The target is a putative CheW protein from Paenibacillus.

Target sequence: MESQTLEAIICRIGSEKYAISAQQIKSIVPVTKITPVLKMPTYVLGVMKYENKLHTIIDLRHYLVGNHTTVKPTTRIIIIGLGDKTYGLMVEEAYDFTSIPIKNMDEGDLPEERPYIQGFVTYKEELVCVLKIRELMEYIAQHPENE

Starting binder sequence: SEEAEEILIRIAAMYLAFAFLVGANGDPEVEELEEGDFSVEELEELEEKLEDIAENAESPEEAFEKMKELIKEAAQ

Backbone model:
């Protein structure tokens, strides 16, 4: 059976829109207390407790663009699960779950240094970067000093 | 106590953040620490040792392995 759509969350990071597959998303929650950790790259904000579990929180704007996220009422933590591991991804906005047509996804000329990009789609007249979230998390672990 | 719980969360936070950096799952080890098994002073000593590891290790991988051993020892 071939898939023609991706069930995803679209989120905003900086001036760009990204899509993360719903299959990996456990919850989307407001920011609460984050316990900071010393000696970490600055995009590792610390740990946040949610439903009696602790989740490492990553500032995706800081990692991807180099500027930390200013927390606002719209700021969200996207809790993702990858096997037995969970992570919290801080994004500036997260929108409702939606079905994104991917049969027209542009997979051409993707940069090799960004292996976590699946491709680009135009959705509601905006360009959306579709992420391979497992590959993104692996990339961050291998490149803790994204400079 | 509330004080002990706060120290345990900081200990868990440090360990889980380093587990993240090395691509490991730290949840099983950190779940072995039970609040009622430790005095505040014991937790403060454990936190200080973990901070020393974080400050002095040559790599995140070395830090994580040393922290894992320390947490396993403390949980016995």
């Amino acid at each position: 059976m071939e898939s023609q759509t991706l069930e995803a969350i679209i989120c905003r990071i900086g001036s760009e829109k990204y899509a993360i597959s719903a299959q990996q998303i456990k919850s989307i929650v407001p920011v609460t207390k984050i316990t900071p950790v010393l000696k970490m790259p600055t995009y590792v904000l610390g740990v946040m407790k949610y439903e009696n579990k602790l989740h490492t929180i990553i500032d995706l704007r800081h990692y991807l663009v180099g500027n930390h996220t200013t927390v606002k009422p719209t700021t969200r933590i996207i809790i993702i699960g990858l096997g037995d591991k969970t992570y919290g991804l801080m994004v500036e906005e997260a929108y409702d779950f939606t079905s994104i047509p991917i049969k027209n996804m542009d997979e051409g000329d993707l940069p090799e240094e960004r292996p976590y990009i699946q491709g680009f789609v135009t959705y509601k007249e905006e360009l959306v970067c579709v992420l391979k979230i497992r590959e993104l998390m692996e990339y961050i672990a291998q490149h803790p000093e994204n400079e | 106590s509330e004080e002990a719980e706060e120290i345990l969360i900081r200990i868990a936070a440090m360990y889980l953040a380093f587990a993240f950096l090395v691509g490991a799952n730290g949840d099983p080890e950190v779940e072995e620490l039970e609040e009622g098994d430790f005095s505040v002073e014991e937790l403060e000593e454990l936190e200080e040792k973990l901070e020393d590891i974080a400050e002095n290790a040559e790599s995140p991988e070395e830090a994580f392995e040393k922290m894992k051993e320390l947490i396993k020892e403390a949980a016995q």

Every structure and binding effect described here is a computational prediction, not a measurement.

Problem: What happens to affinity for the target when A12G/F18L is introduced into the binder?

Solution: Predicted affinity falls. The binder's Phe18 rests against target Met40, which the smaller Leu18 hardly reaches, and binder Met14 loses target Val37. Position 12 only grazes target Leu54 either way. Thinner hydrophobic packing is a plausible cause, though neither mutation is tested alone.

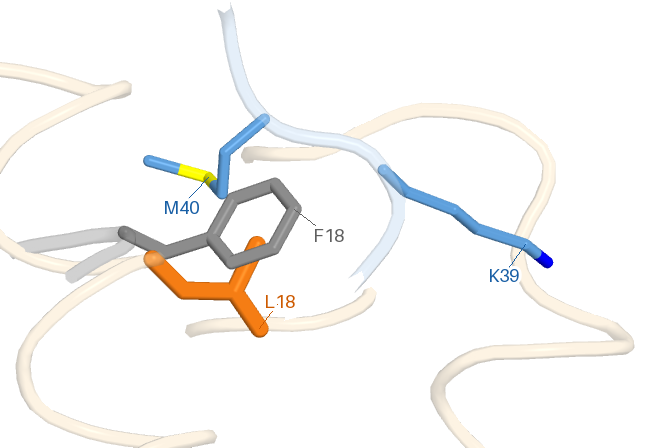
F18L beside target Lys39 and Met40, with the old side chain in gray, the new one in orange and target residues in blue. Throughout, dashed lines are the polar contacts of just the one model drawn; the text follows the consensus of the predictions, so the two can differ.

Problem: Would the N25D variant bind less well than the parent sequence, the best design so far?

Solution: No, it is predicted to bind about as well. This binder loop residue keeps its contact with target Lys85 and adds a salt bridge to it. The new negative charge also sits near target Asp84, so attraction and repulsion may cancel.

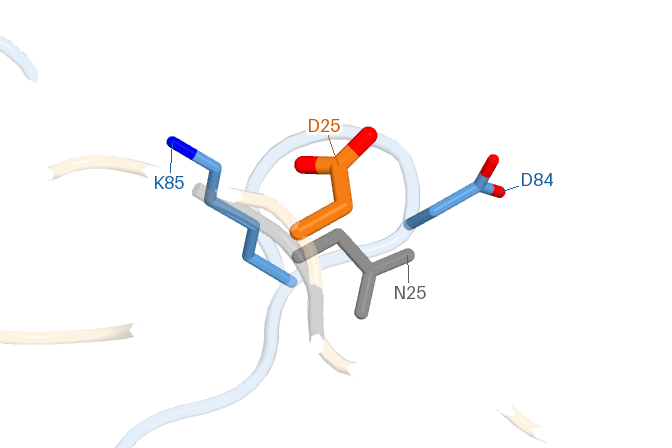
N25D with target Asp84 and Lys85.

Problem: True or false: compared with the parent sequence, A13K changes binding very little.

Solution: False; predicted binding deteriorates sharply. Ala13, on the binder's first helix, fits against target Thr35 and Val47. With lysine there, no reliable bound arrangement emerges, suggesting that a long, charged side chain cannot be accommodated.

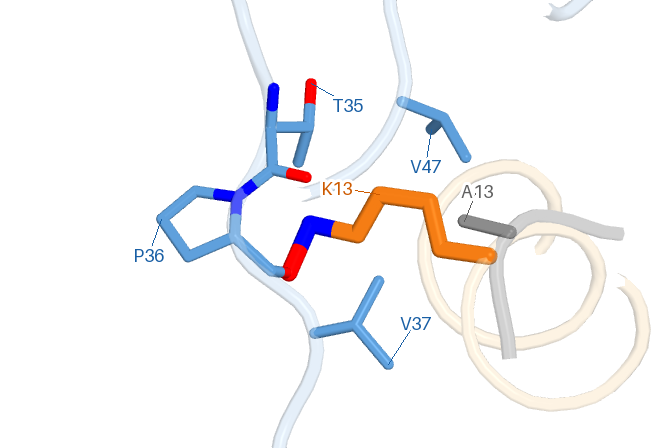
A13K with target Thr35, Pro36, Val37 and Val47.

Problem: Does A13L give the binder better affinity than the parent sequence has?

Solution: No, much poorer predicted affinity. Alanine's fit against target Thr35 and Val47 again gives way to an uncertain placement. Leucine is uncharged and hydrophobic, so size looks like the problem it shares with lysine.

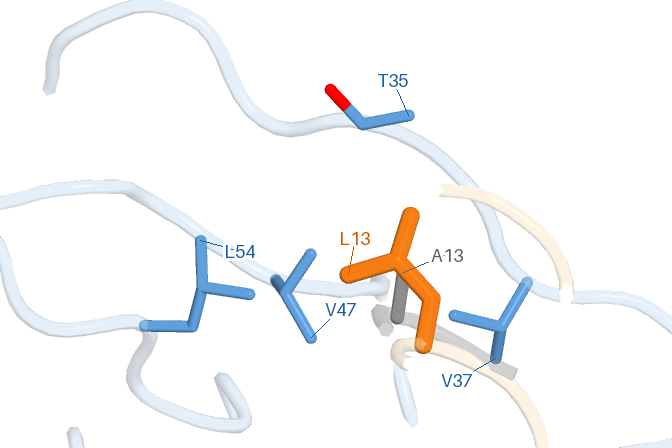
A13L among target Thr35, Val37, Val47 and Leu54.

Problem: Is L16R/L21M likely to be harmful to binding?

Solution: Yes, it is predicted to be harmful. Binder position 16 still touches target Leu54, but trades a backbone hydrogen bond with target Thr56 for a bond to Leu54's backbone. Position 21 keeps target Met40 while exchanging Pro41 for Pro144. Binder Met14 and Phe20 lose target Val37 and Thr56, respectively, so the pair may unsettle packing along the helix.

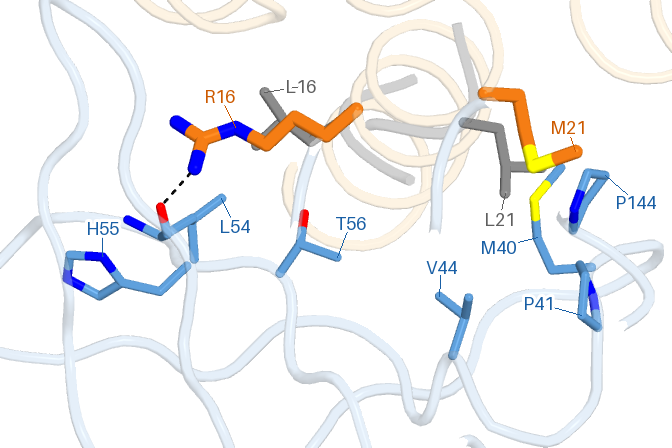
L16R/L21M with target Met40, Pro41, Leu54, Thr56 and Pro144.

Problem: What does L21D do to the strength of the complex?

Solution: It weakens the modelled complex. Binder Leu21 covers target Met40 and Pro41, whereas Asp21 reaches only Met40, and binder Leu16 slips off target Leu54. A short, charged side chain is probably a poor match for this nonpolar patch.

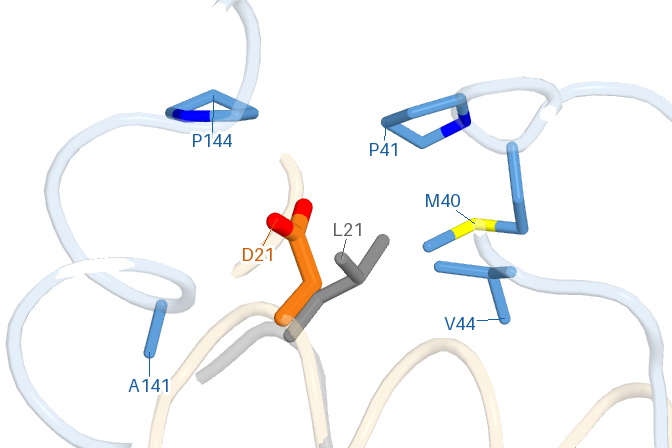
L21D near target Met40, Pro41 and Val44.

Problem: What happens to affinity when the binder takes on F18Y?

Solution: Predicted affinity rises, and this candidate becomes the parent sequence. Binder Tyr18 keeps the ring contact with target Met40, adds Val37 and hydrogen-bonds to the backbone of target Leu38. Tyrosine's hydroxyl appears to supply a polar anchor without sacrificing packing, though binder Ile9 loosens from target Thr35.

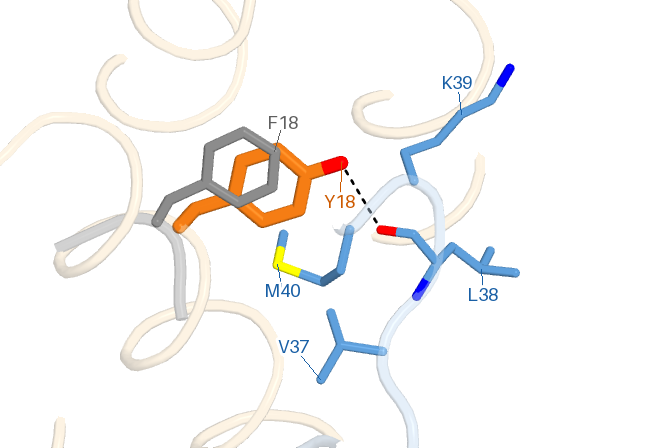
F18Y alongside target Val37, Leu38, Lys39 and Met40.

Problem: Would the I9R/A12I variant bind less well than the parent sequence?

Solution: Yes, far less well, by prediction. Binder Ile9 only brushes the target, but Arg9 brings a positive charge near target Lys33 and Lys49. Binder Tyr18 also loses its Val37 contact and Leu38 hydrogen bond on the target. Repulsion and these losses may outweigh the gains: Ile12 meets target Leu54 more fully than alanine does, and binder Glu6 pairs with Lys33.

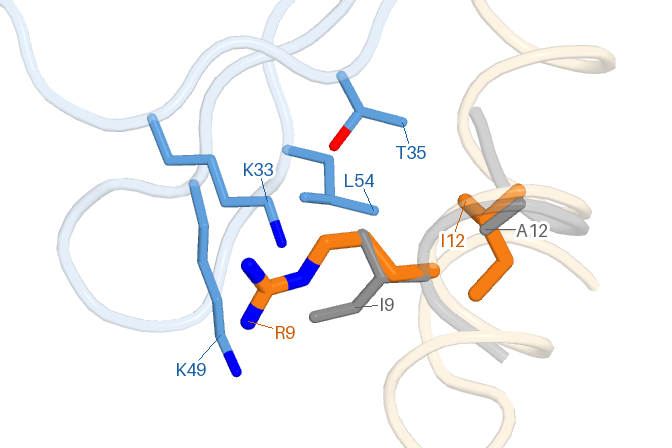
I9R/A12I with target Lys33, Thr35, Lys49 and Leu54.

Problem: True or false: E29L makes little difference to binding relative to the parent sequence.

Solution: False; computed binding improves, and the mutation is kept. Position 29, on the binder's second helix, has no lasting target contact before or after. Elsewhere, binder Asp27 gains a salt bridge with target Lys53, while Tyr18 lets go of target Val37 and Leu38. These contacts do not clearly explain the gain.

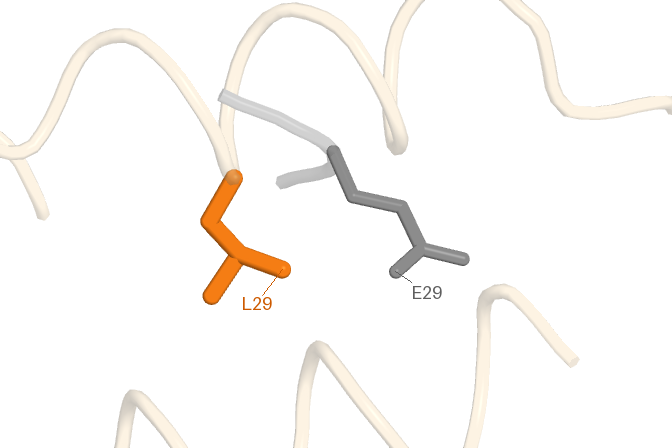
E29L, with no target residue near enough to draw.

Problem: Does A13I/F20Q give better affinity than the parent sequence has?

Solution: No, predicted affinity is far poorer. Binder Phe20 nestles among target Val44, Thr56, Ile58, Tyr87, Met137 and Ile140, whereas Gln20 lies against His55 and Thr56 and hydrogen-bonds to Leu54 and Thr56. Position 13 moves from target Thr35 and Val47 to Val37. The whole binder shifts, forming new backbone hydrogen bonds but losing other contacts, including its Glu5 salt bridge to target Lys49. Crowding at 13 and lost hydrophobic burial at 20 could both contribute.

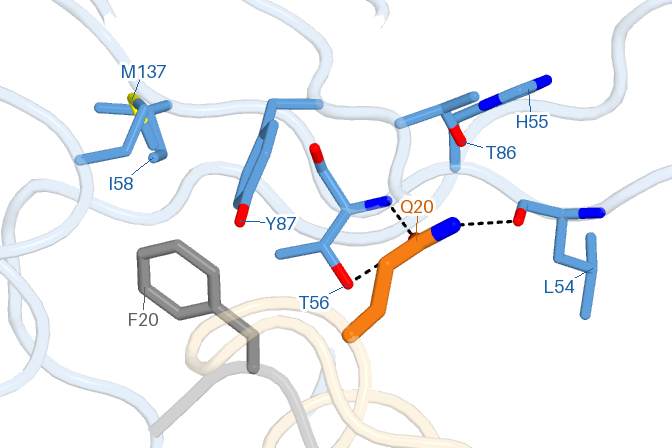
F20Q with target Leu54, His55, Thr56, Ile58, Tyr87 and Met137.

Problem: Is A54V likely to harm binding?

Solution: No, it is predicted to help, and it joins the parent sequence. Ala54, on the binder's third helix, makes no consistent target contact. Val54 leans against target Lys39 and forms a backbone hydrogen bond with it, so the larger side chain seems to extend the interface.

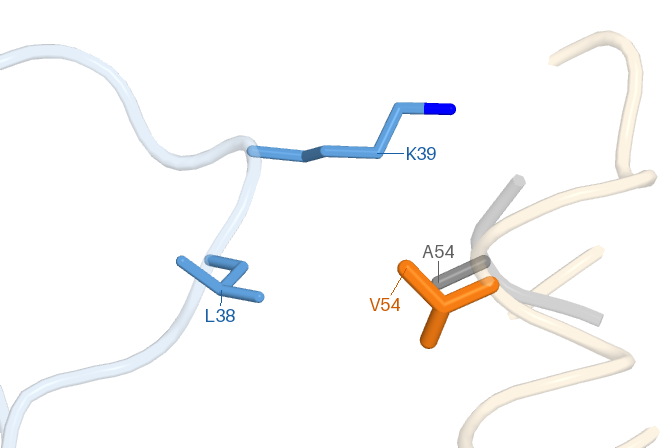
A54V next to target Leu38 and Lys39.

Problem: What does L21E do to the strength of the complex?

Solution: It greatly weakens the predicted complex. Like leucine, binder Glu21 touches target Met40 and Pro41, although binder Ala13 loses target Thr35. As with aspartate, the likely cost is pulling a charge out of water and onto a nonpolar surface.

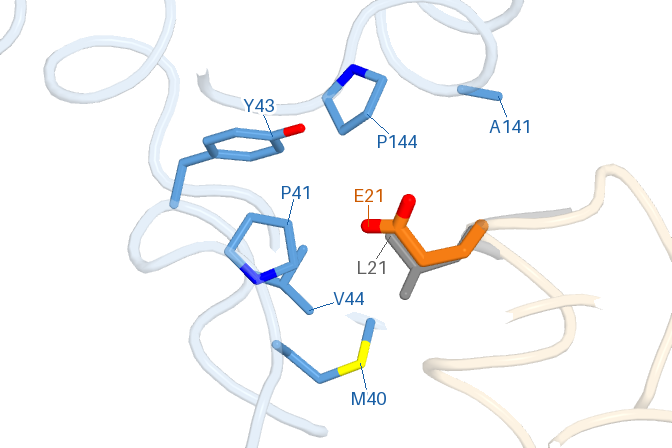
L21E near target Met40, Pro41, Tyr43 and Val44.

Problem: What happens to affinity when L16W/A24G is introduced?

Solution: Computed affinity falls steeply. Binder Leu16 touches target Val47 and Leu54, but Trp16 keeps only Leu54, while loop position 24 skims target Lys85 either way. Binder Tyr18 and Val54 gain contacts around target Leu38, yet Phe20 loses target Val44, Met137 and Ile140. The bulky tryptophan may displace the helix, though a more flexible glycine loop could also matter.

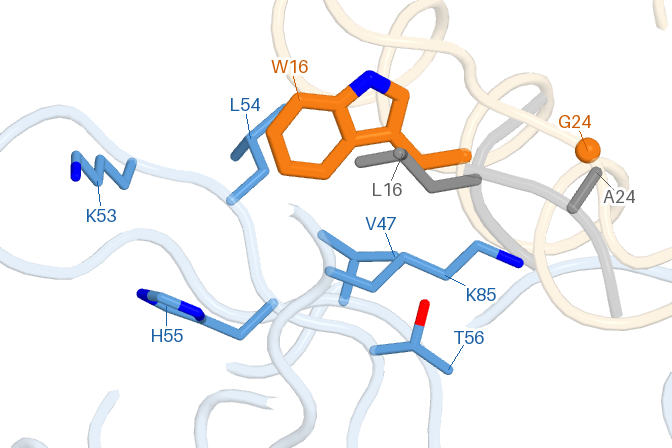
L16W/A24G with target Val47, Leu54, Thr56 and Lys85.

Problem: Would the I9L/L16T variant bind less well than the parent sequence?

Solution: No, it is expected to bind better, and both mutations carry forward. The compact Thr16 retains target Val47 and Leu54, and position 9 remains at the fringe. Binder Tyr18 regains target Val37 and its bond to Leu38, and binder Glu34 replaces Glu5 as the partner of target Lys49. Phe20 loses target Val44 and Met137, so the benefit may lie in a better overall fit, which cannot be credited to either mutation alone.

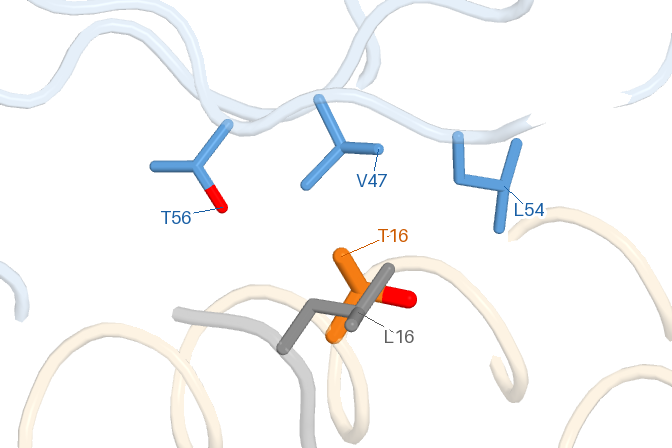
L16T with target Val47, Leu54 and Thr56.

Problem: True or false: compared with the parent sequence, E51F changes binding very little.

Solution: True, according to the prediction, so the parent sequence stays. Glutamate and phenylalanine at this third-helix position both lie against target Leu38, and the ring finds no new partner.

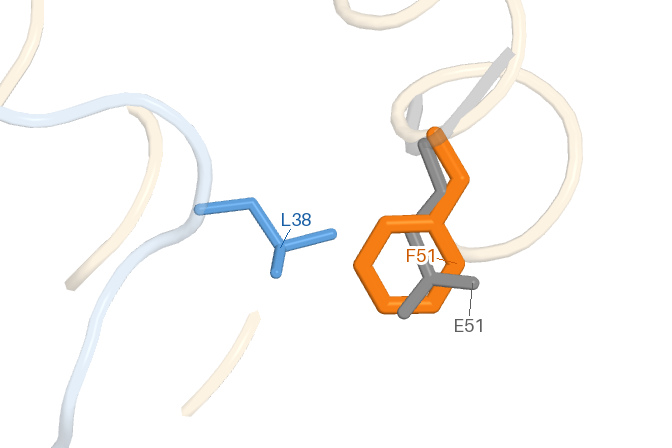
E51F beside target Leu38.

Problem: Does A12G/E61R give the binder better affinity than the parent sequence has?

Solution: No, predicted affinity is about equal, and neither mutation is kept. Position 12 still only grazes target Leu54, and position 61, on the fourth helix, has no stable target contact in either form. Binder Val54 picks up a backbone hydrogen bond to target Lys39 while Met14 loses target Val37, perhaps an even trade. This hints that F18L is the costlier half of A12G/F18L, although the backgrounds differ.

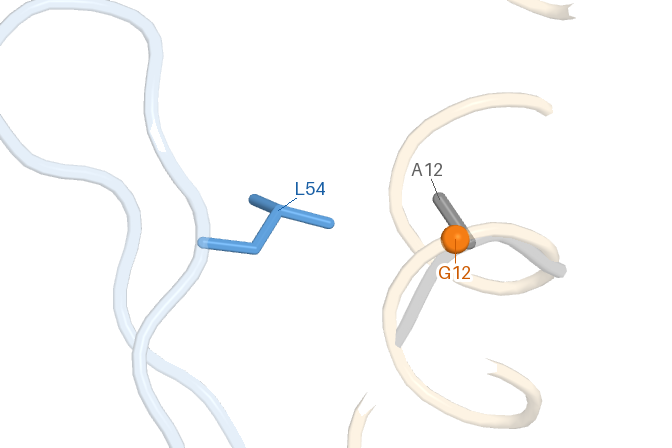
A12G beside target Leu54.

The best design overall carries I9L/L16T/F18Y/E29L/A54V. It is predicted to bind far better than the starting binder, with a confidently modelled interface.

Final binder sequence: SEEAEEILLRIAAMYTAYAFLVGANGDPLVEELEEGDFSVEELEELEEKLEDIVENAESPEEAFEKMKELIKEAAQ

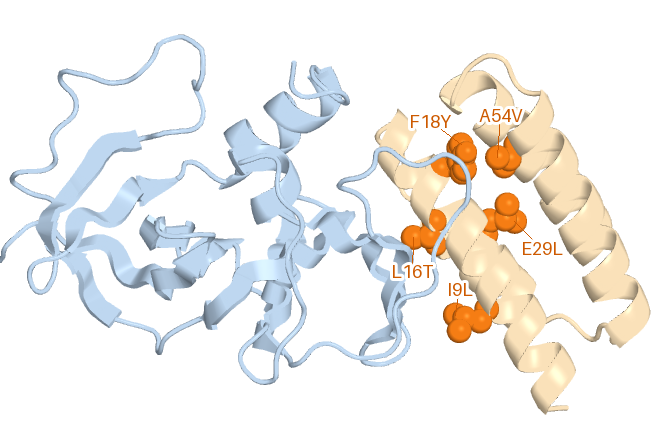
The final complex, with the target in pale blue, the binder in pale orange and side chains that differ from the start as orange spheres.

For this target, the predictions favor a binder whose first helix presents a closely fitting, mostly nonpolar face. That means tiny Ala13 against target Thr35 and Val47, Met14 and Ala17 against target Val37, and a compact residue such as Thr16 against target Val47 and Leu54. Further along, they favor Tyr18 for its ring and its bond to the target's Leu38 backbone, aromatic Phe20 against target Thr56, Ile58 and Tyr87, and hydrophobic Leu21 over target Met40 and Pro41.

Around that core, the favored design sets Val54 against target Leu38 and Lys39, and pairs its acidic Asp27 and Glu34 with target Lys53 and Lys49. Leu29 is also preferred, for reasons the contacts leave unclear. The clearest things to avoid are bulk at binder position 13 and negative charge at 21. Arginine at 9, arginine or tryptophan at 16 and glutamine at 20 also look unfavorable, though each is seen only alongside another mutation.